The surface this nanobody covers on shikimate kinase from Actinoplanes is built from helices and loops, with nonpolar patches lying beside charged side chains and exposed backbone. All structures and binding outcomes here are predictions from modelled complexes, not measurements.

Target sequence: MAPVAVVLGVMGAGKTTIGAAVAEALGVPFADTDAIIEERAGKPIPEIFVDDGEAAFRALEREVVASSLRDFGGVLALGGGAILDDGTRKLLADHTVIYLSVELTDAIKRVGLGAGRPLLAINPRATLKYLLEQRRPLYLEVATHTITTDGREPEEIATEVVALLQSA

Starting nanobody: QVQLQESGGGLVQPGGSLRLSCTASESNIRILAMGWYRQISGKERELVARIKIADGIIDYSDSVKGRFTITRDNTKNTVYLQMNSLKRGDTAVYYCNAVILRDEYDVNIWGQGTQVTVSS

Predicted complex (target, then binder):
């Protein structure tokens, strides 16, 4: 079964919170490819980068994304860098892709509210700006729907996404 | 794999000087910060000095301000720690640290450590 929706965006866009809320409203499961990668590797992603390198991480990411797009019948969130892979972008053409758009100011705030550890502790503004500029064209290339998240509560955004998915 | 190559430690008398160097081996990495931490025997590893690459801001621990100077050679991914007016309390293993960007994660890379001993 293929995903009912694929959710993507940079860190701080709310993929997990919003994706889980959409899945709950639709009565389907939620999955996050970064969590699947960590489960398969048996360690957090930063340790994959330290131990095995970026090429190994990207190979595992491509495999997890491809298998999830084929076999996961819920709401699927992708890691922020997953769209850097050409093959992944080609696969996404056959799916409903929700791009959760966020501007730099809100992304910085939301990154500080993450899973209890500081993400991007060094120069978070400069780093997020770099990531957004690099990735936004690729997100726009694959998106079926682009949803602006700035200044909005996750529940409101989830309601909008559900309405979009049900009207198609 | 990113590796940090450290040099410059040793034995010095109180009031003396040493210069540490550290070079990141991989040329195609985005480095966010480089610097030095130290571990004094029986204590946790602590920051000594760090340069943030994007804005050039330098952080020193209070215990080394005015005595230690960190500098960077942008062309070689190298940082230097000039340690002047060394005290017995500066005796420690000094670790080079680099923070690099991998995907959306800042990842800490550590050197093997260099012993600095201040003793008469």
């Amino acid at each position: 079964m293929a995903p009912v929706a694929v959710v993507l965006g940079v860190m701080g866009a709310g993929k997990t919170t919003i994706g889980a809320a959409v899945a709950e409203a639709l009565g389907v499961p939620f999955a996050d490819t970064d969590a699947i990668i960590e489960e398969r590797a048996g360690k957090p992603i930063p340790e994959i980068f330290v131990d095995d390198g970026e090429a190994a991480f990207r190979a595992l990411e491509r495999e997890v994304v491809a298998s999830s797009l084929r076999d996961f019948g819920g709401v699927l969130a992708l890691g922020g860098g997953a769209i850097l892979d050409d093959g992944t972008r080609k696969l996404l053409a056959d799916h409903t892709v929700i791009y959760l758009s966020v501007e730099l100011t809100d992304a910085i705030k939301r990154v500080g509210l993450g899973a209890g550890r500081p993400l991007l502790a060094i120069n978070p503004r400069a780093t997020l700006k770099y990531l957004l500029e690099q990735r936004r064209p690729l997100y726009l290339e694959v998106a079926t729907h682009t949803i602006t998240t700035d200044g909005r509560e996750p529940e409101e955004i989830a309601t909008e996404v559900v309405a979009l998915l049900q009207s198609a | 794999q990113v590796q940090l190559q450290e040099s410059g430690g040793g034995l010095v008398q109180p009031g003396g000087s040493l210069r540490l160097s550290c070079t990141a081996s991989e040329s195609n990495i985005r480095i966010l910060a480089m610097g030095w931490y130290r571990q004094i025997s029986g204590k946790e590893r602590e920051l000594v000095a760090r340069i943030k690459i994007a804005d050039g801001i330098i952080d020193y621990s209070d215990s080394v301000k005015g005595r230690f100077t960190i500098t960077r050679d942008n062309t070689k991914n190298t940082v230097y720690l000039q340690m002047n007016s060394l005290k017995r309390g500066d005796t420690a293993v000094y670790y080079c640290n680099a923070v690099i960007l991998r995907d959306e994660y800042d990842v800490n890379i550590w050197g093997q450590g260099t012993q600095v001993t201040v003793s008469s």

Numbering is sequential along each chain, rather than by an antibody scheme. The binder's CDR3 supplies most of the starting interface, reaching target I45, P46 and F49, the charged E54, R58 and R135, and the loops bearing M11 and L120 to I122. CDR1 and CDR2 add contacts with target I122, N123 and Y130. Each round mutates the working design, the best so far, and is judged against it.

## Round 1: D103→I

Should D103→I be adopted, the target is predicted to be held more weakly. Binder D103 lies against target F49 and forms salt bridges with R58 and R135, despite the like charge of E61 nearby. The variant cannot be placed reliably, but isoleucine has no charge to offer those arginines, a plausible cause of the loss.

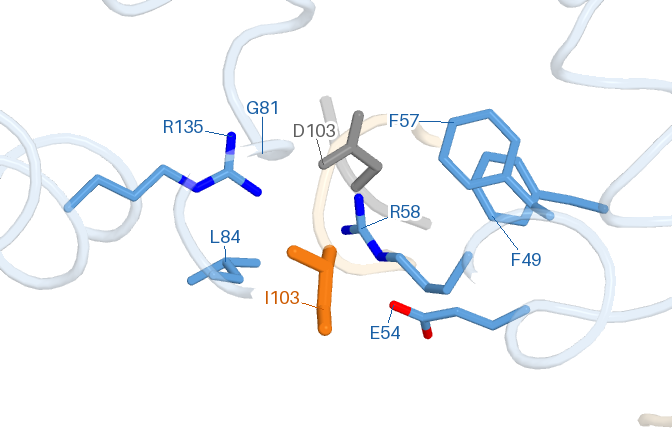
D103→I laid onto the earlier pose near target F49, R58 and R135, with the old side chain gray, the new one orange and target residues blue. In every panel, a dashed line is a polar contact in that particular model; only those that persist from model to model count as bonds in the text.

## Round 2: L101→Y

The computed outcome for L101→Y, relative to the working design, is a loss. Binder L101 rests on target T127 and Y130, along a helix. Tyrosine may be too bulky or polar for this spot, though its position is uncertain.

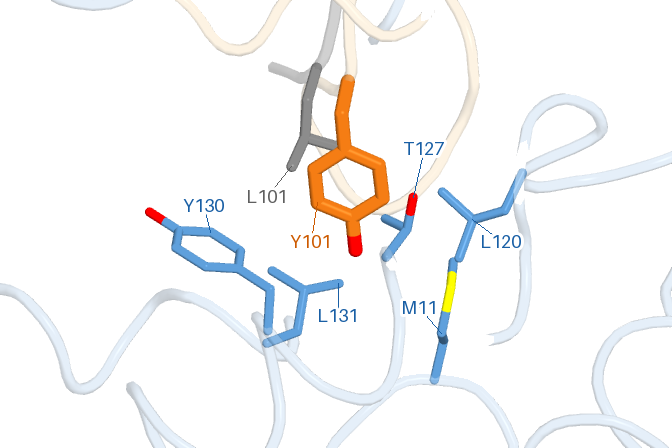
L101→Y laid onto the earlier pose, with target T127, Y130 and L131.

## Round 3: L101→M/E104→W

The binder carrying L101→M/E104→W falls far short of the working design in predicted binding. Binder E104 touches target M11, hydrogen-bonds to its backbone and pairs with R135. Tryptophan removes the carboxylate, while methionine alters the neighbouring helix contact. No dependable pose emerges, and the two effects cannot be separated.

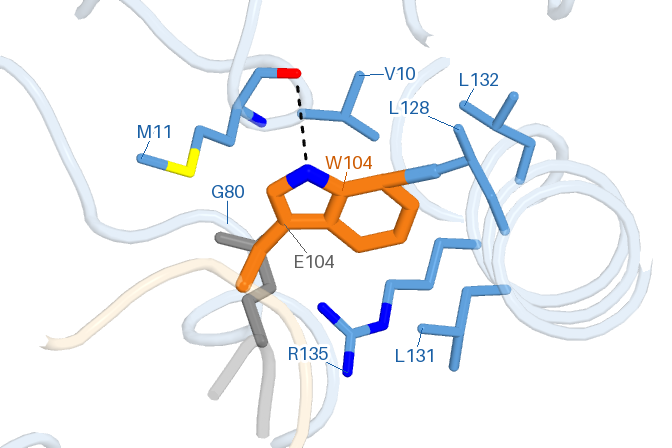
E104→W, with target V10, M11 and R135.

## Round 4: V99→M/Y105→E

V99→M/Y105→E greatly weakens predicted affinity. Binder V99 touches target I122, and binder Y105 covers target I45 and P46. Methionine might crowd the first site, and glutamate would bring charge to the nonpolar second. Without a trustworthy model of the variant, both remain conjectures.

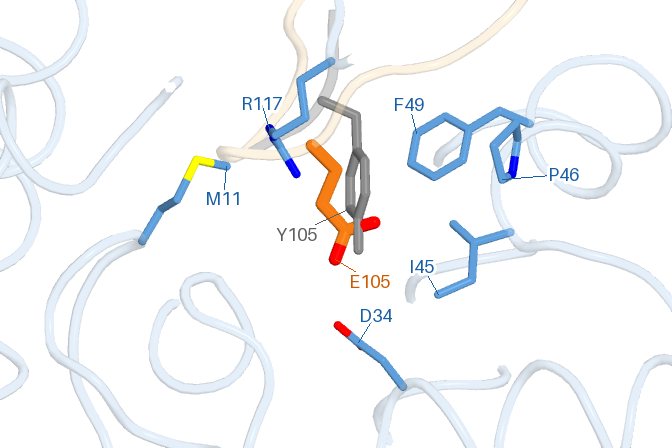
Y105→E, with target D34, I45 and P46.

## Round 5: E104→W/D106→G

If E104→W/D106→G is made, binding is expected to be much poorer. Binder E104 again gives up its carboxylate, and glycine removes the side chain of D106, a residue that meets target L120 and hydrogen-bonds to the backbone of A121. The new contacts are unresolved. Both variants with W104 fare badly, but neither tests it alone.

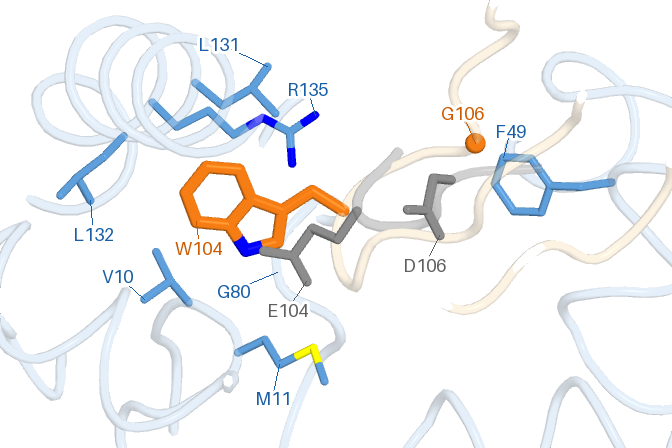
E104→W/D106→G, with target M11, F49 and R135.

## Round 6: L101→I/D106→A

With L101→I/D106→A, predicted binding weakens. Isoleucine changes the shape presented to target T127 and Y130, and alanine's side chain cannot accept a hydrogen bond from the target's A121 backbone. Either could matter, and the modelled arrangement is too uncertain to decide.

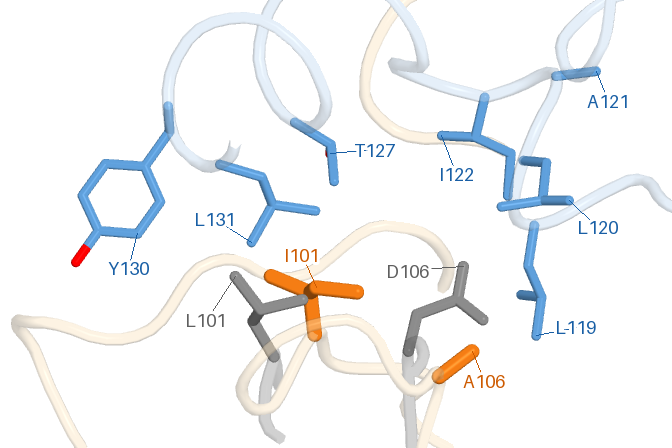
L101→I/D106→A, with target L120, A121, T127 and Y130.

## Round 7: L32→K/D103→A

Should L32→K/D103→A be adopted, a looser hold on the target is expected. Binder L32, in CDR1, makes a nonpolar contact with target I122, for which lysine seems ill suited. Alanine at 103 also forfeits the salt bridges to target R58 and R135. The pose is unsettled, and neither mutation can be singled out.

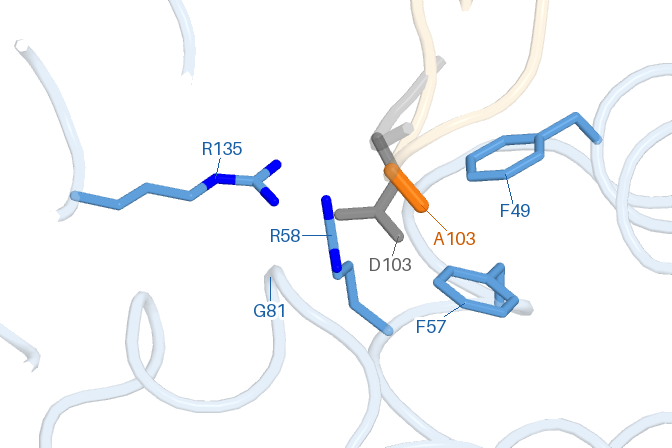
D103→A, with target F49, R58 and R135.

## Round 8: R30→P

Against the working design, the predicted result of R30→P is a loss. Binder R30, also in CDR1, leans on target Y130. Proline shortens the side chain and restricts the backbone, so it may remove that contact or reshape the loop. No reliable structure shows which.

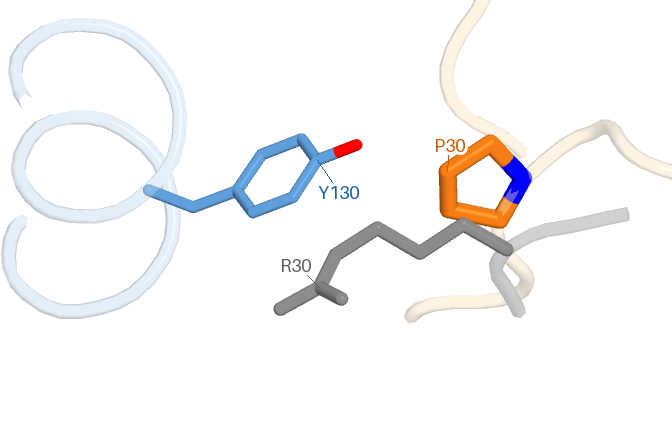
R30→P laid onto the earlier pose, beside target Y130.

## Round 9: D103→V

The binder carrying D103→V underperforms the working design in computed binding. Its contacts are undetermined, but valine, like isoleucine, offers no polar group to target R58 and R135. Pure hydrocarbon appears to suit this site poorly. The starting nanobody remains the working design.

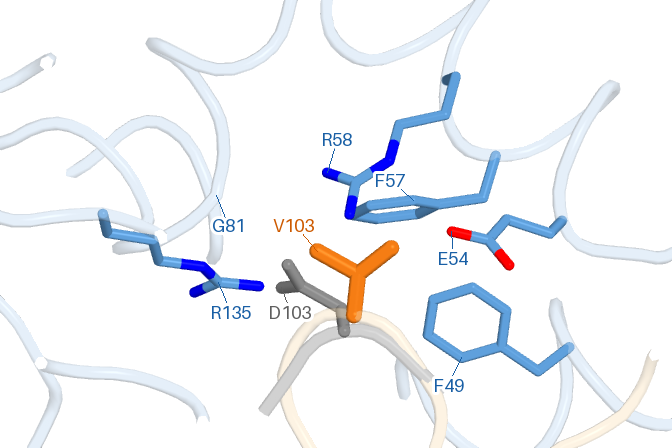
D103→V laid onto the earlier pose, with target F57, R58 and R135.

## Round 10: R102→I/D103→Y/D106→E

R102→I/D103→Y/D106→E improves predicted affinity. Binder I102 keeps the contact with target F49 but loses arginine's salt bridge to E54. Binder Y103 surrenders the aspartate's salt bridges, yet lies against target F49, F57, R58, E61 and G81, and replaces the like-charge approach to E61 with a hydrogen bond.

Binder E106, one methylene longer than aspartate, now hydrogen-bonds to the backbone of target I122 as well as A121, and binder K52 also gains contact with I122. Broader packing and better reach may outweigh the lost ion pairs, although no single mutation can take the credit. All three enter the working design.

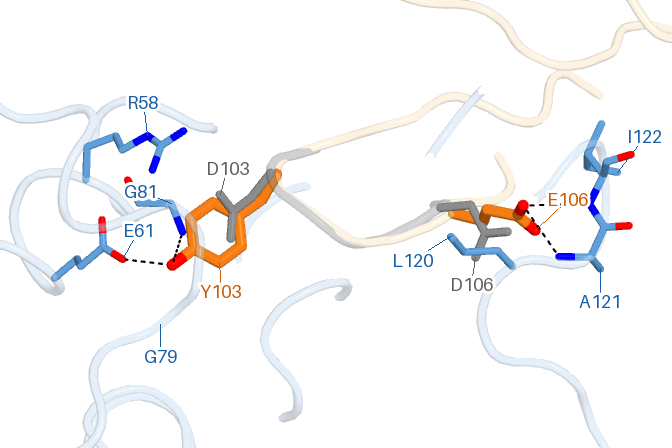
D103→Y/D106→E, with target R58, E61, A121 and I122.

## Round 11: I102→S/Y103→R/Y105→V

If I102→S/Y103→R/Y105→V is made, binding is predicted to be far poorer. Serine offers less nonpolar surface to target F49, valine offers less to I45 and P46, and arginine replaces the ring beside F57. Lost packing is a reasonable inference, though the variant has no credible pose.

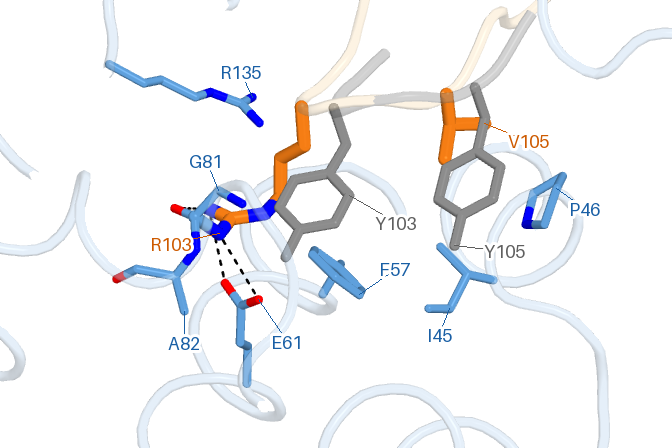
Y103→R/Y105→V, with target I45, P46, F57 and E61.

## Round 12: Y103→R

With Y103→R alone, predicted binding holds roughly steady. Binder R103 retains contact with target F57 and forms salt bridges with D34 and E61, but approaches the positive R58 and R135. Attraction may offset repulsion and lost ring packing. Binder L101 also picks up target L131.

The working design keeps Y103. The preceding round's loss now points toward the mutations at 102 and 105, alone or in combination with arginine.

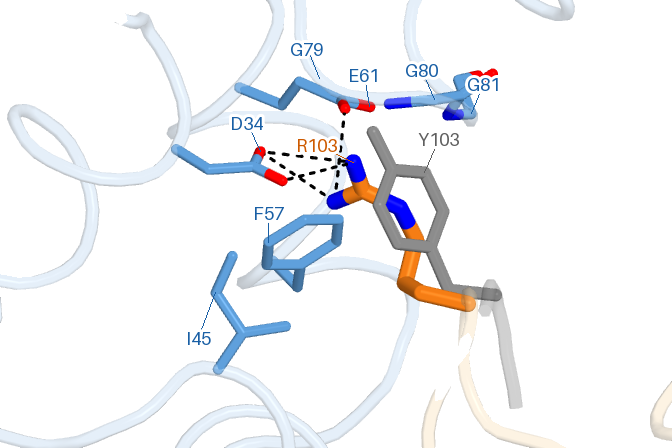
Y103→R, with target D34, F57 and E61.

## Round 13: I102→F

Should I102→F be adopted, the target is predicted to be held more tightly. Where isoleucine touches only target F49, phenylalanine spans I45, F49, E54 and F57, suggesting that the broad ring fills this largely nonpolar patch better.

Elsewhere, binder I100 reaches target F49, binder K52 shifts from target I122 to N123, and binder A54 joins it there, while binder Y103 loses contact with target R58. F102 is carried forward.

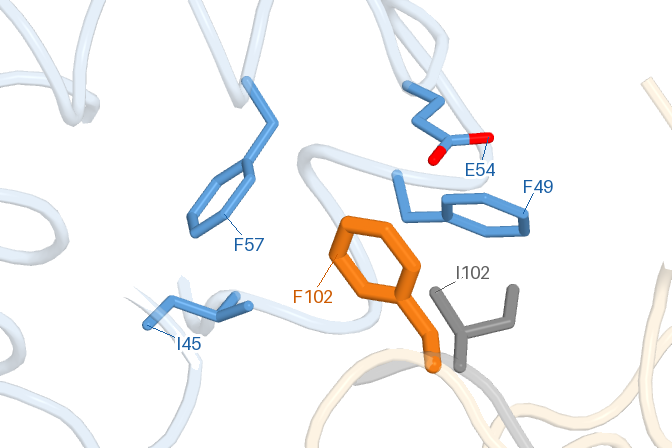
I102→F, with target I45, F49, E54 and F57.

## Round 14: E106→L

The computed outcome for E106→L is a large loss against the working design. Binder E106 lies along target L120 to I122 and hydrogen-bonds to that loop's backbone, which a leucine side chain cannot do. The binder adopts a different pose, with L106 against target I45, P46 and F49. The glutamate therefore seems to help orient CDR3.

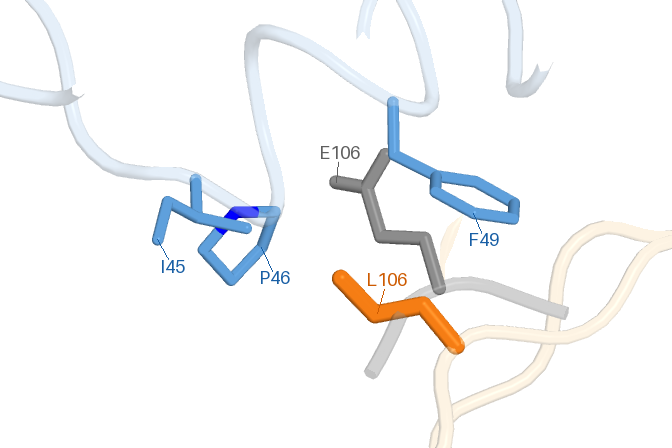
E106→L, with the old binder laid onto the new pose near target I45, P46 and F49.

## Round 15: L101→T/Y103→H/E104→Y

The binder carrying L101→T/Y103→H/E104→Y trails the working design by a wide margin in predicted binding. Binder T101 keeps target T127 but loses Y130 and L131. Binder H103 hydrogen-bonds to target D34 instead of E61. Binder Y104 still touches target M11, but lacks both the backbone hydrogen bond and the R135 salt bridge.

Binder K52, A54 and D55 also let go of target N123. Any of these changes could contribute.

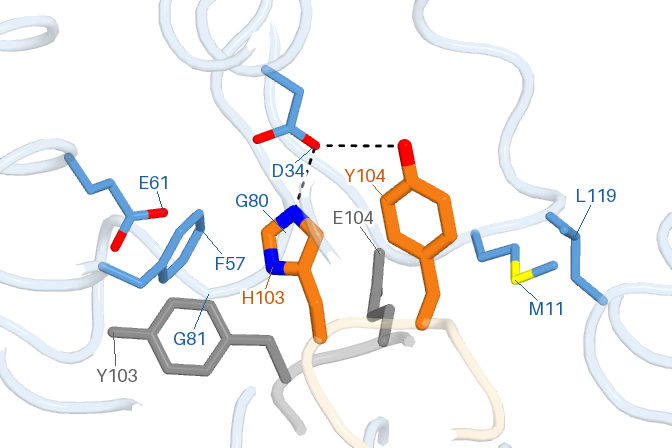
Y103→H/E104→Y, with target M11, D34, F57 and E61.

## Round 16: Y105→I/E106→H

Y105→I/E106→H sharply weakens predicted affinity. In the working design, Y105 covers target I45 and P46 and hydrogen-bonds to D34. The variant sits differently, with binder I105 at target L131 and binder H106 at target F49. As with leucine at 106, losing the backbone bonds may let the binder shift, although I105 could share responsibility.

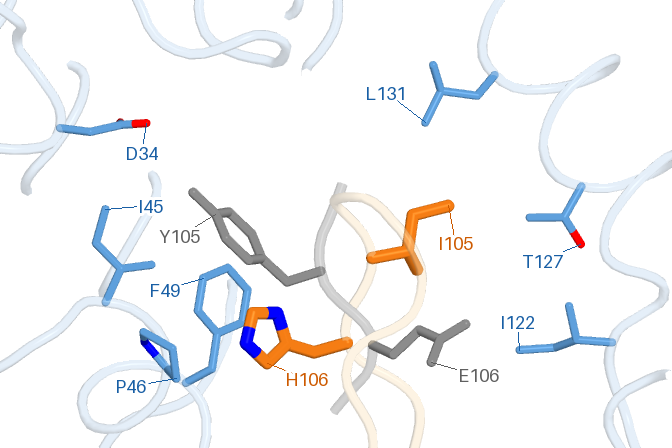
Y105→I/E106→H, with target I45, F49, I122 and L131.

## Round 17: Y103→T/Y105→H

If Y103→T/Y105→H is made, binding is expected to be better. Binder T103 retains target F57, loses contact with E61, G81 and L84, and hydrogen-bonds through its own backbone to target R135. Binder H105 preserves ring contact with target I45 and P46 but drops the bond to D34.

Binder I109 gains target F49, and binder K52 and A54 stop packing against target N123, with K52 returning to target I122. These exchanges do not clearly explain the gain. Both mutations are kept.

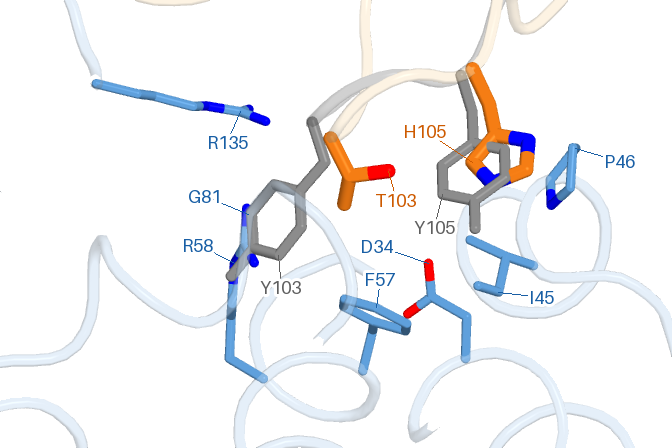
Y103→T/Y105→H, with target I45, P46, F57 and R135.

## The resulting design

The best design overall carries R102→F/D103→T/Y105→H/D106→E. It is predicted to bind far better than the starting nanobody, with moderate confidence in the modelled interface.

Final sequence: QVQLQESGGGLVQPGGSLRLSCTASESNIRILAMGWYRQISGKERELVARIKIADGIIDYSDSVKGRFTITRDNTKNTVYLQMNSLKRGDTAVYYCNAVILFTEHEVNIWGQGTQVTVSS

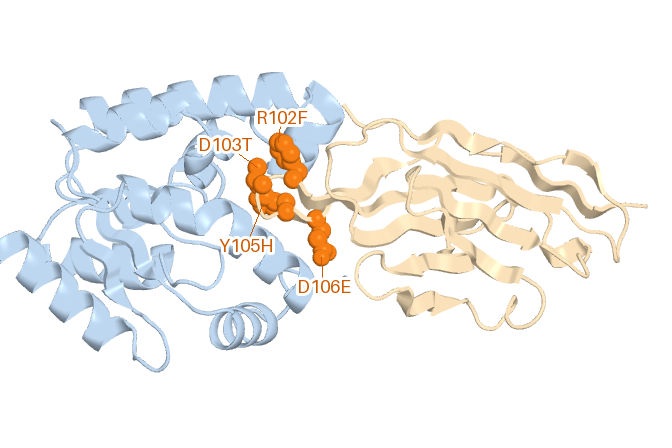
The whole final complex, with the target pale blue, the binder pale orange and side chains that differ from the start as orange spheres.

The predictions favor a CDR3 that combines rings with precisely placed acids. Phenylalanine at binder 102, the one improvement isolated by a single mutation, covers target I45, F49 and F57. A ring at 105, histidine or tyrosine, suits target I45 and P46. Glutamate at 104 engages target R135 and the M11 backbone, although it is never replaced on its own, and glutamate at 106 holds the backbone of target A121 and I122.

Binder 103 is more permissive, accepting threonine, tyrosine or arginine in suitable backgrounds, each with a polar group. Around this core, the predictions favor retaining binder L101 and R30 against the target helix bearing Y130, and binder L32 and V99 against target I122.

They disfavor isoleucine or valine at binder 103, leucine at 106, tyrosine at 101 and proline at 30. On the weaker evidence of combined mutations, they also argue against large aromatics at 104, serine at 102, side chains without a ring at 105, and lysine at 32.